Q: What is the target, and where does the binder sit?

A: It is a YdhG-like domain-containing protein from Spirochaetota. A 74-residue minibinder lays two helices across a site of strands, loops and helices, where aromatic side chains are flanked by charged ones.

Q: The target sequence is: MKVEIQHYISQFPENIQQKLLRIREILYEEVPDADEAIKYQLPTIIWHGNLIHYGAFKNHIGIYPSPNVLEQLKEEIKEYTTSKGAIQFNNVKELPEDLIRKIVIMRKIEKTEEINKSKV

The starting binder is: QKMSEEQREKIRELEAEIKRYLEKYLKTLIEFREAEKEGGEDDEEERPKMSAYLDELLDQLEFLIEQLKKAKRQ

A model of the two together, with the target as the first chain:
């Protein structure tokens, strides 16, 4: 884990740190060859560009995959606070790990398709 | 008007937290605008993500500022 990511995570309460670490673990399970950095003051998974950002606030954790992935999942994410580019997970509930993994898988497929189109 | 040490500590904590969120907001905004000037074509995809993140930071700031006003009134 890069020092800048460790520093970002360490500033939160322990329960939030565990959630951020679990999100990072899911991300690397699905994208094992990815890199990581702080981009726009957020932990960011790098895989052929900015793949996914994630971070914490006082009352929620945000994940920032892509507008297209969130639109495709719109029925499954109805119970969550969302915008065009973000989904929020309230800190008082357990992380929906299966949903987060699905978001990551779909985002990776989207990026792979973009790469294949650019090989014209 | 007399404030308890507990109230003074609450005010100091809120002011520090507001400063931290404001700094994060400004750094995020500046970094994103600089990335847009460099002409990354991925900016169209990033813009909704960063707009959402910036709005979330502003919402947190508004909440903290309201809490600070309440603490100072009592």
């Amino acid at each position: 884990m890069k020092v800048e990511i460790q520093h970002y995570i360490s500033q939160f309460p322990e329960n939030i740190q565990q959630k951020l670490l679990r999100i990072r673990e899911i991300l690397y399970e699905e994208v094992p060859d990815a890199d990581e950095a702080i981009k726009y003051q957020l932990p960011t998974i790098i895989w052929h560009g900015n793949l996914i950002h994630y971070g914490a606030f006082k009352n929620h954790i945000g994940i920032y995959p892509s507008p297209n992935v969130l639109e495709q999942l719109k029925e499954e994410i109805k119970e969550y606070t969302t915008s065009k580019g973000a989904i929020q997970f309230n800190n008082v509930k357990e992380l929906p790990e299966d949903l987060i993994r699905k978001i990551v898988i779909m985002r990776k497929i989207e990026k792979t398709e973009e790469i294949n189109k650019s090989k014209v | 008007q007399k404030m308890s040490e507990e109230q003074r500590e609450k005010i100091r904590e809120l002011e520090a937290e507001i400063k931290r969120y404001l700094e994060k907001y400004l750094k995020t905004l500046i970094e994103f605008r600089e990335a847009e000037k460099e002409g990354g074509e991925d900016d169209e995809e990033e813009r909704p993500k960063m707009s959402a993140y910036l709005d979330e930071l502003l919402d947190q700031l508004e909440f903290l500022i309201e809490q600070l006003k309440k603490a100072k009134r009592q």

How are substitutions judged?

A: Each variant is compared with the running best on a model's assessment of its predicted interface, so structures and outcomes alike are computed, not measured.

Q: What does Lys49→Phe do in the binder's second helix?

A: The variant is predicted to bind worse. Lysine lies against target Tyr64 and Pro65 and hydrogen-bonds to the Pro65 backbone. Phenylalanine reaches target Tyr40, Leu42, His53 and Tyr64 but cannot make that bond, and the added packing apparently does not compensate.

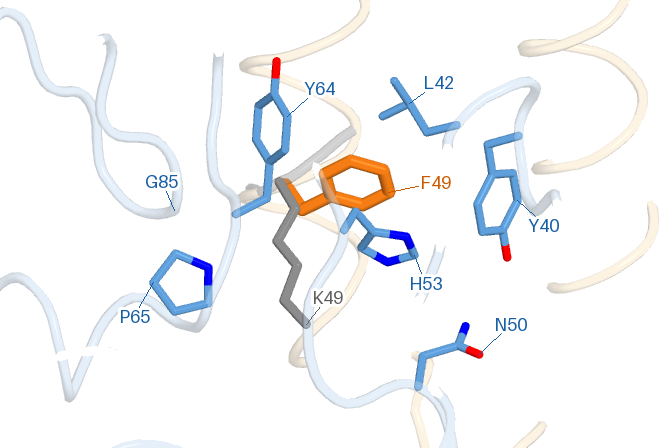
Lys49→Phe, with the old side chain gray, the new one orange and target residues, including Tyr40, Tyr64 and Pro65, blue. The close-ups each come from a single predicted structure, whose polar contacts are dashed; the description keeps to bonds found in a majority of the models.

Q: And Glu31→Ala, in the first helix?

A: It is less likely to bind, by the model. Alanine still touches target Tyr40 but loses glutamate's hydrogen bond to that residue's backbone, the probable cost.

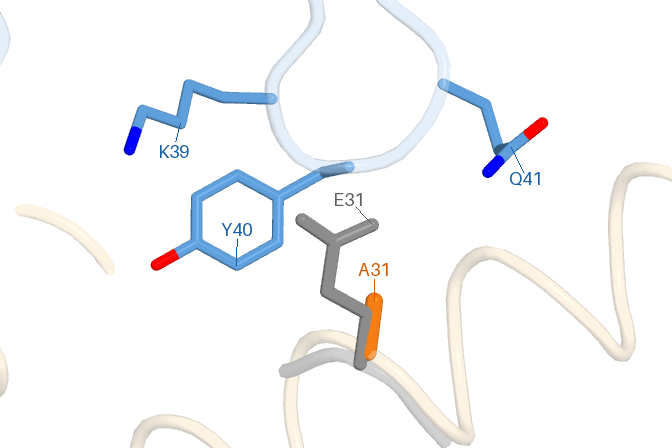
Glu31→Ala beside target Lys39, Tyr40 and Gln41.

Q: What about Lys24→Leu + Lys49→Phe + Ala52→Leu + Tyr53→Phe?

A: This is predicted to bind far worse. Originally, binder Lys24 meets target Gln41, Ala52 grazes target Ser83 and Ala86, and Tyr53 rests on target Leu42, Phe57 and Tyr64. The model cannot place the variant reliably, so its contacts offer no explanation, though Lys49→Phe is already unfavorable alone.

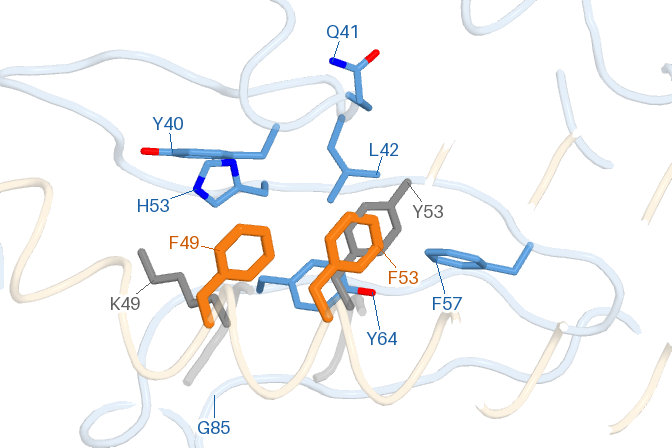
Lys49→Phe and Tyr53→Phe with target Leu42, Phe57 and Tyr64.

Q: How does Glu46→Asp fare?

A: It is predicted to bind about as well. The shorter acid trades a hydrogen bond to target His53 for bonds to target Tyr40 and Asn50. Binder Lys49 also switches its hydrogen bond from the backbone of target Pro65 to that of Asn50. The exchanges seem to balance, and the start remains the running best.

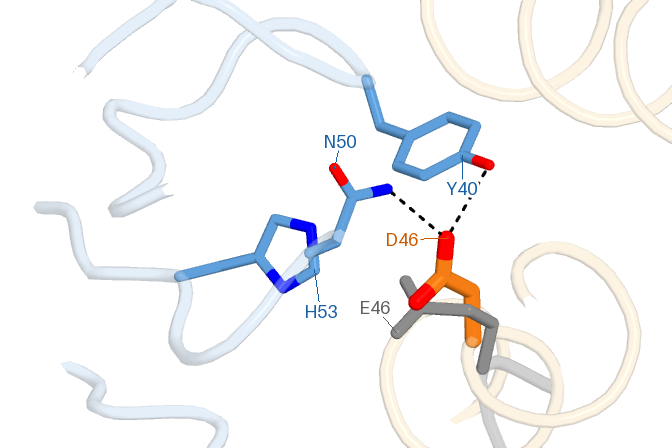
Glu46→Asp among target Tyr40, Asn50 and His53.

Q: What comes of Glu17→Lys + Glu45→Ile + Ala52→Gly + Glu56→Asp?

A: By the model, it is less likely to bind. Binder positions 17 and 45 lose their salt bridges to target Lys58 and Arg107, respectively. Gly52 makes only glancing contact and may loosen the helix, while Asp56 keeps hydrogen bonds but packs less. No one substitution can be blamed.

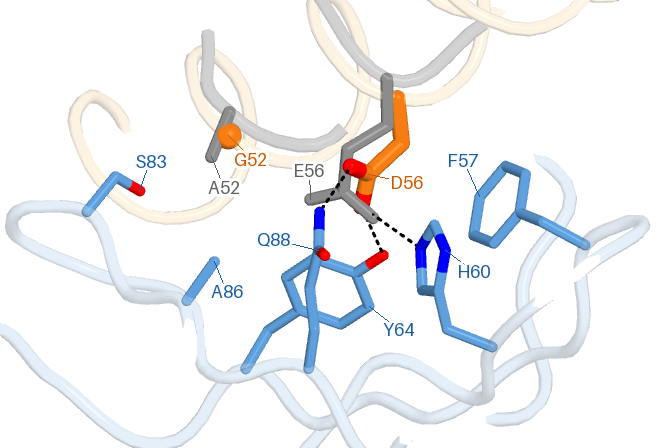
Glu56→Asp and Ala52→Gly near target Phe57, His60, Tyr64 and Ala86.

Q: And Lys24→Leu + Thr28→Val + Pro48→Glu + Glu56→Ile?

A: The combination is predicted to bind worse. Leu24 still touches target Gln41, but Glu48 lacks proline's contact with target Lys84. Val28 cannot hydrogen-bond to the target's Tyr40 backbone, nor Ile56 to its His60 and Tyr64. Losing those polar links plausibly contributes.

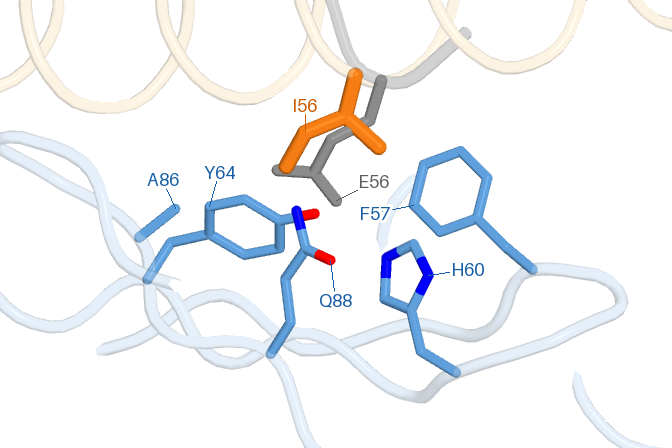
Glu56→Ile facing target Phe57, His60, Tyr64 and Gln88.

Q: What happens with Lys27→Pro + Phe32→Tyr + Leu57→Phe + Gln60→Arg?

A: It is far less likely to bind, by the model. Beforehand, binder Lys27, Phe32 and Leu57 touch target Gln41, Tyr40 and Phe57, respectively, and Gln60 only brushes the surface. No dependable arrangement emerges afterward. Proline may disrupt the first helix, but this trial does not isolate it.

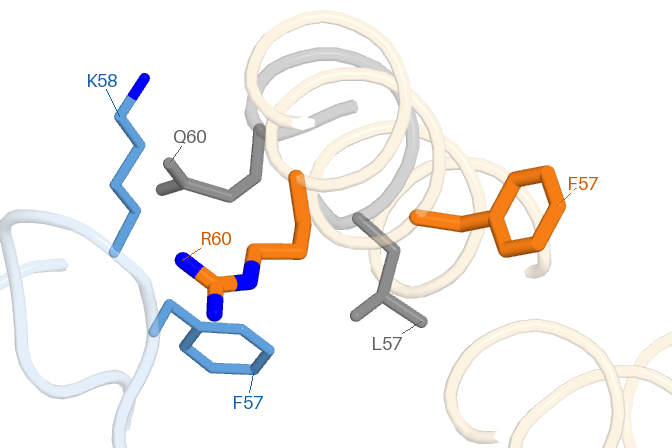
Binder Gln60→Arg and Leu57→Phe beside target Phe57 and Lys58.

Q: How about Glu31→Phe + Phe32→Tyr + Glu45→Asp + Tyr53→Phe?

A: That design is predicted to bind much worse. Binder Tyr32, Asp45 and Phe53 largely preserve the earlier contacts, including the salt bridge to target Arg107. Phe31 loses the bond to the target's Tyr40 backbone and hardly reaches that loop, making it the likeliest suspect.

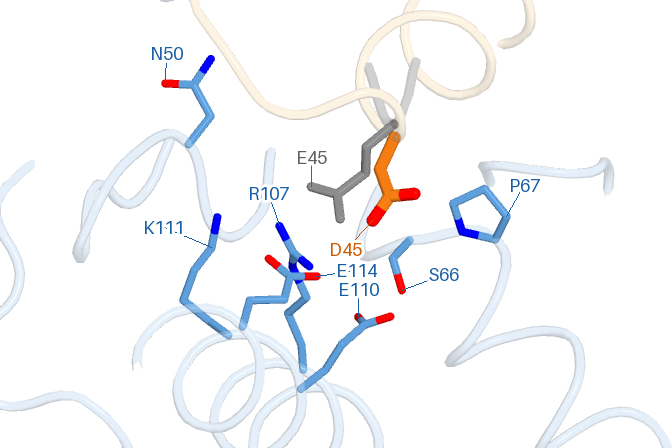
Glu45→Asp near target Ser66, Pro67 and Arg107.

Q: What does Glu31→Tyr do alone?

A: By the model, it is far less likely to bind. Like alanine, tyrosine touches target Tyr40 without bonding to its backbone. The larger penalty suggests that a bulky ring also fits poorly here.

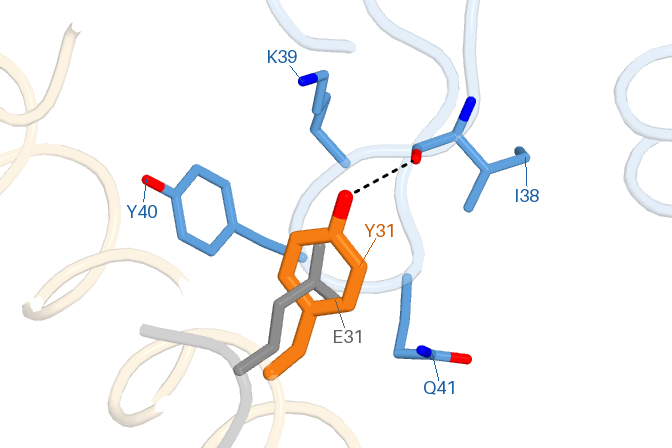
Glu31→Tyr alongside target Lys39, Tyr40 and Gln41.

Q: What is the effect of Phe32→Tyr + Glu45→Arg + Glu46→Arg + Tyr53→His?

A: The variant is predicted to bind much worse. Its placement is too uncertain to show new contacts. Arginines replace the acids that engage target Arg107 and His53, so repulsion near target Arg107 and Lys111 is plausible. The altered rings facing target Tyr40 and Phe57 could also matter.

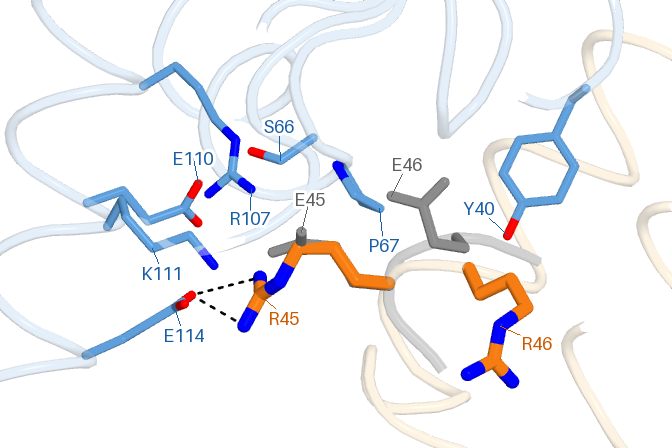
Glu45→Arg and Glu46→Arg near target Tyr40, Arg107 and Lys111.

Q: And Glu56→Asp alone?

A: It is predicted to bind far worse. Aspartate hydrogen-bonds to target Tyr64 and Gln88 but no longer packs against them or His60, and binder Tyr21 loses contact with target Phe57. Glutamate's extra carbon probably supplies useful reach. The earlier combination containing this substitution suffers less, so effects do not seem simply additive.

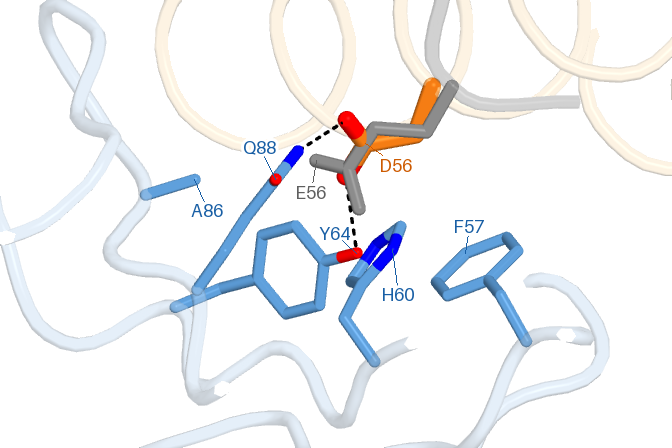
Glu56→Asp with target Phe57, His60, Tyr64 and Gln88.

Q: What about Met50→Val, in the second helix?

A: It is more likely to bind, by the model, and becomes the running best. Methionine touches target Tyr40 and His53, whereas valine keeps only Tyr40. Binder Lys49 now lies against target His53, and binder Glu46 gains packing and a hydrogen bond with target Asn50. The smaller side chain may give its neighbors room to settle, though similar contacts also appear in unfavorable variants.

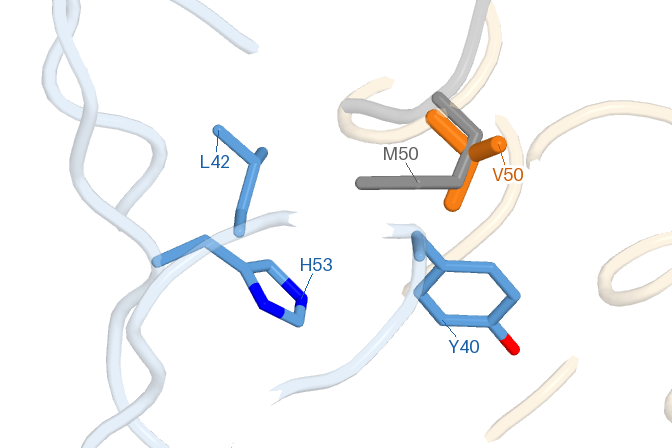
Met50→Val beside target Tyr40, Leu42 and His53.

Q: With Val50 in place, how does Arg20→Tyr + Phe32→Leu + Glu46→Asp + Gln60→Met fare?

A: It is predicted to bind better, and all four substitutions join the running best. Tyr20 reaches target Gln11, where arginine has no lasting contact, and Met60 rests on target Phe57 and Lys58, which glutamine only brushes. Leu32 keeps the contact with target Tyr40, while Asp46 hydrogen-bonds to target Tyr40 and Asn50. Since Glu46→Asp alone makes little difference in the starting design, the added packing is a plausible source of the gain, but the credit cannot be divided.

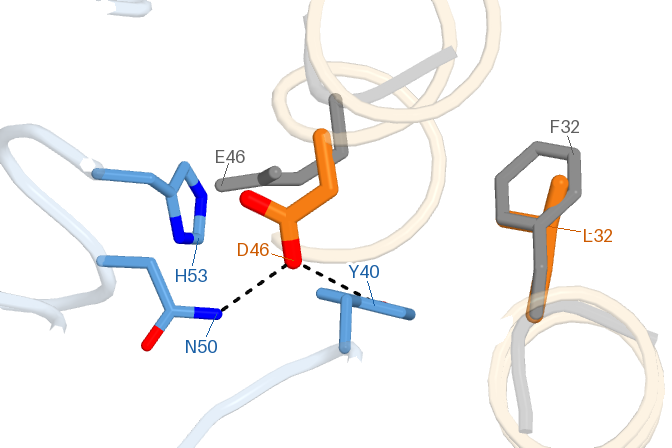
Glu46→Asp and Phe32→Leu around target Tyr40, Asn50 and His53.

Q: What follows from Glu17→Phe + Glu31→Gly + Asp42→Lys + Leu57→Glu?

A: That variant is far less likely to bind, by the model. It has no reliable position on the target, so only the old contacts offer clues. It removes the side chains that form a salt bridge with target Lys58 and hydrogen bonds with target Tyr40 and Gln41, and puts a charge where leucine meets target Phe57. Binder Asp42 only skims target Gly49 to begin with.

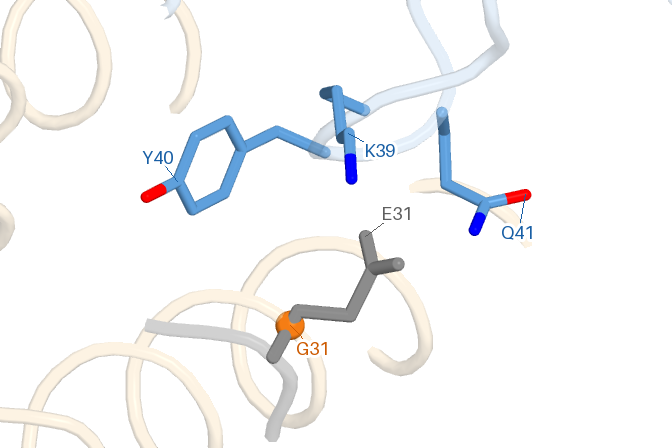
Glu31→Gly next to target Lys39, Tyr40 and Gln41.

Q: And Lys49→Val?

A: It is about as likely to bind, by the model, so the running best keeps lysine. Here Lys49 hydrogen-bonds to the target's Asn50 backbone and lies along its His53, Tyr64, Pro65 and Ser66. Valine touches only target Tyr64 and Gly85, but removing a positive charge near target Arg107 may offset the loss.

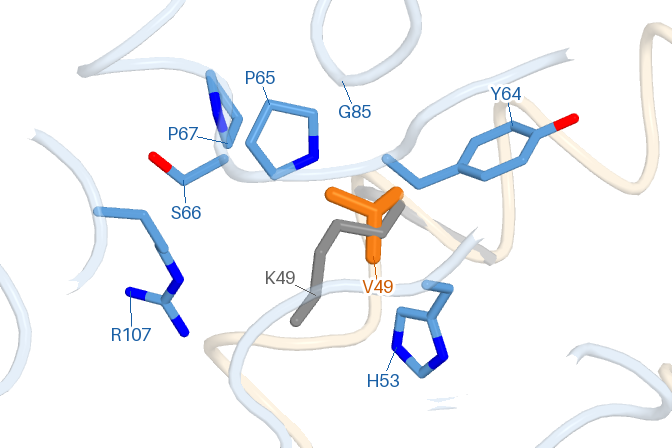
Lys49→Val among target His53, Tyr64, Gly85 and Arg107.

Q: What does Lys49→Phe do in this background?

A: It is again predicted to bind worse. The ring meets target Tyr40, Leu42, His53 and Tyr64 as before, while binder Thr28 and Asp46 lose their hydrogen bonds to target Tyr40. Because valine also lacks lysine's hydrogen bond and is tolerated, the likelier problem is that the ring's bulk disturbs nearby contacts.

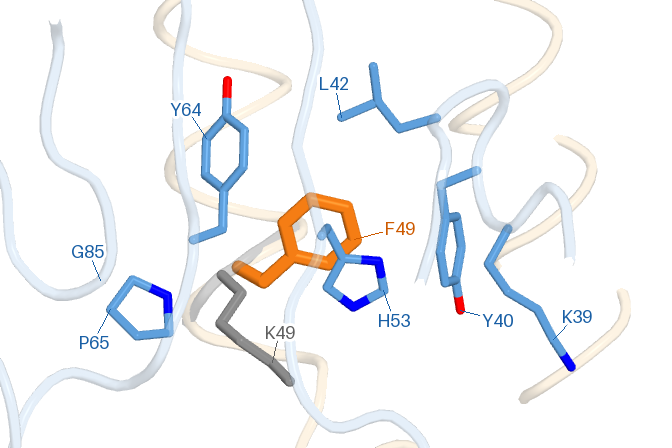
Lys49→Phe against target Tyr40, Leu42, His53 and Tyr64.

Q: Which design is best overall?

A: The one carrying Arg20→Tyr + Phe32→Leu + Glu46→Asp + Met50→Val + Gln60→Met. It is predicted to bind far better than the start, and the model is confident of its interface.

Its sequence is: QKMSEEQREKIRELEAEIKYYLEKYLKTLIELREAEKEGGEDDEEDRPKVSAYLDELLDMLEFLIEQLKKAKRQ

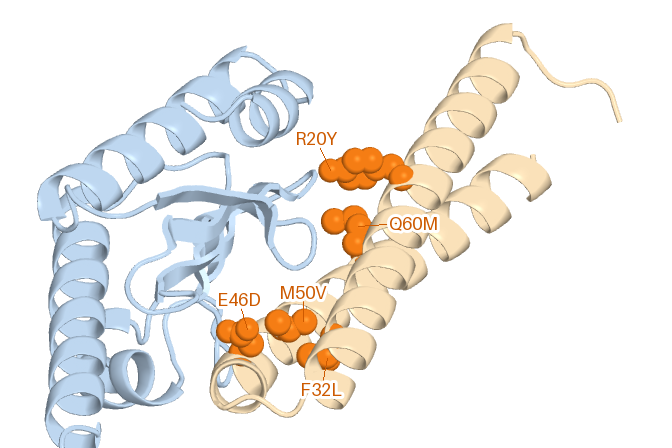
The final complex, with the target pale blue, the binder pale orange and the side chains that differ from the start as orange spheres.

Q: What does this target want from a binder?

A: The predictions most clearly favor glutamate at binder positions 31 and 56. The first hydrogen-bonds to the target's Tyr40 and Gln41 loop, and the second has the length to lie against its Phe57, Tyr64 and Gln88. At position 50, compact valine is preferred to methionine beside target Tyr40.

The remaining evidence comes mostly from combined substitutions and is less certain. It favors acids at binder positions 17 and 45, opposite target Lys58 and Arg107, with Thr28 and an acid at 46 supplying hydrogen bonds. Binder Tyr21, Tyr53, Leu57 and Met60 cover target Phe57 with aromatic and nonpolar side chains, while Leu32 meets target Tyr40 and Tyr20 extends the interface to target Gln11.

The predictions disfavor aromatic rings at binder positions 31 and 49, trimming Glu31 and shortening Glu56. Reversing the interface acids' charge or putting proline into the first helix also looks risky.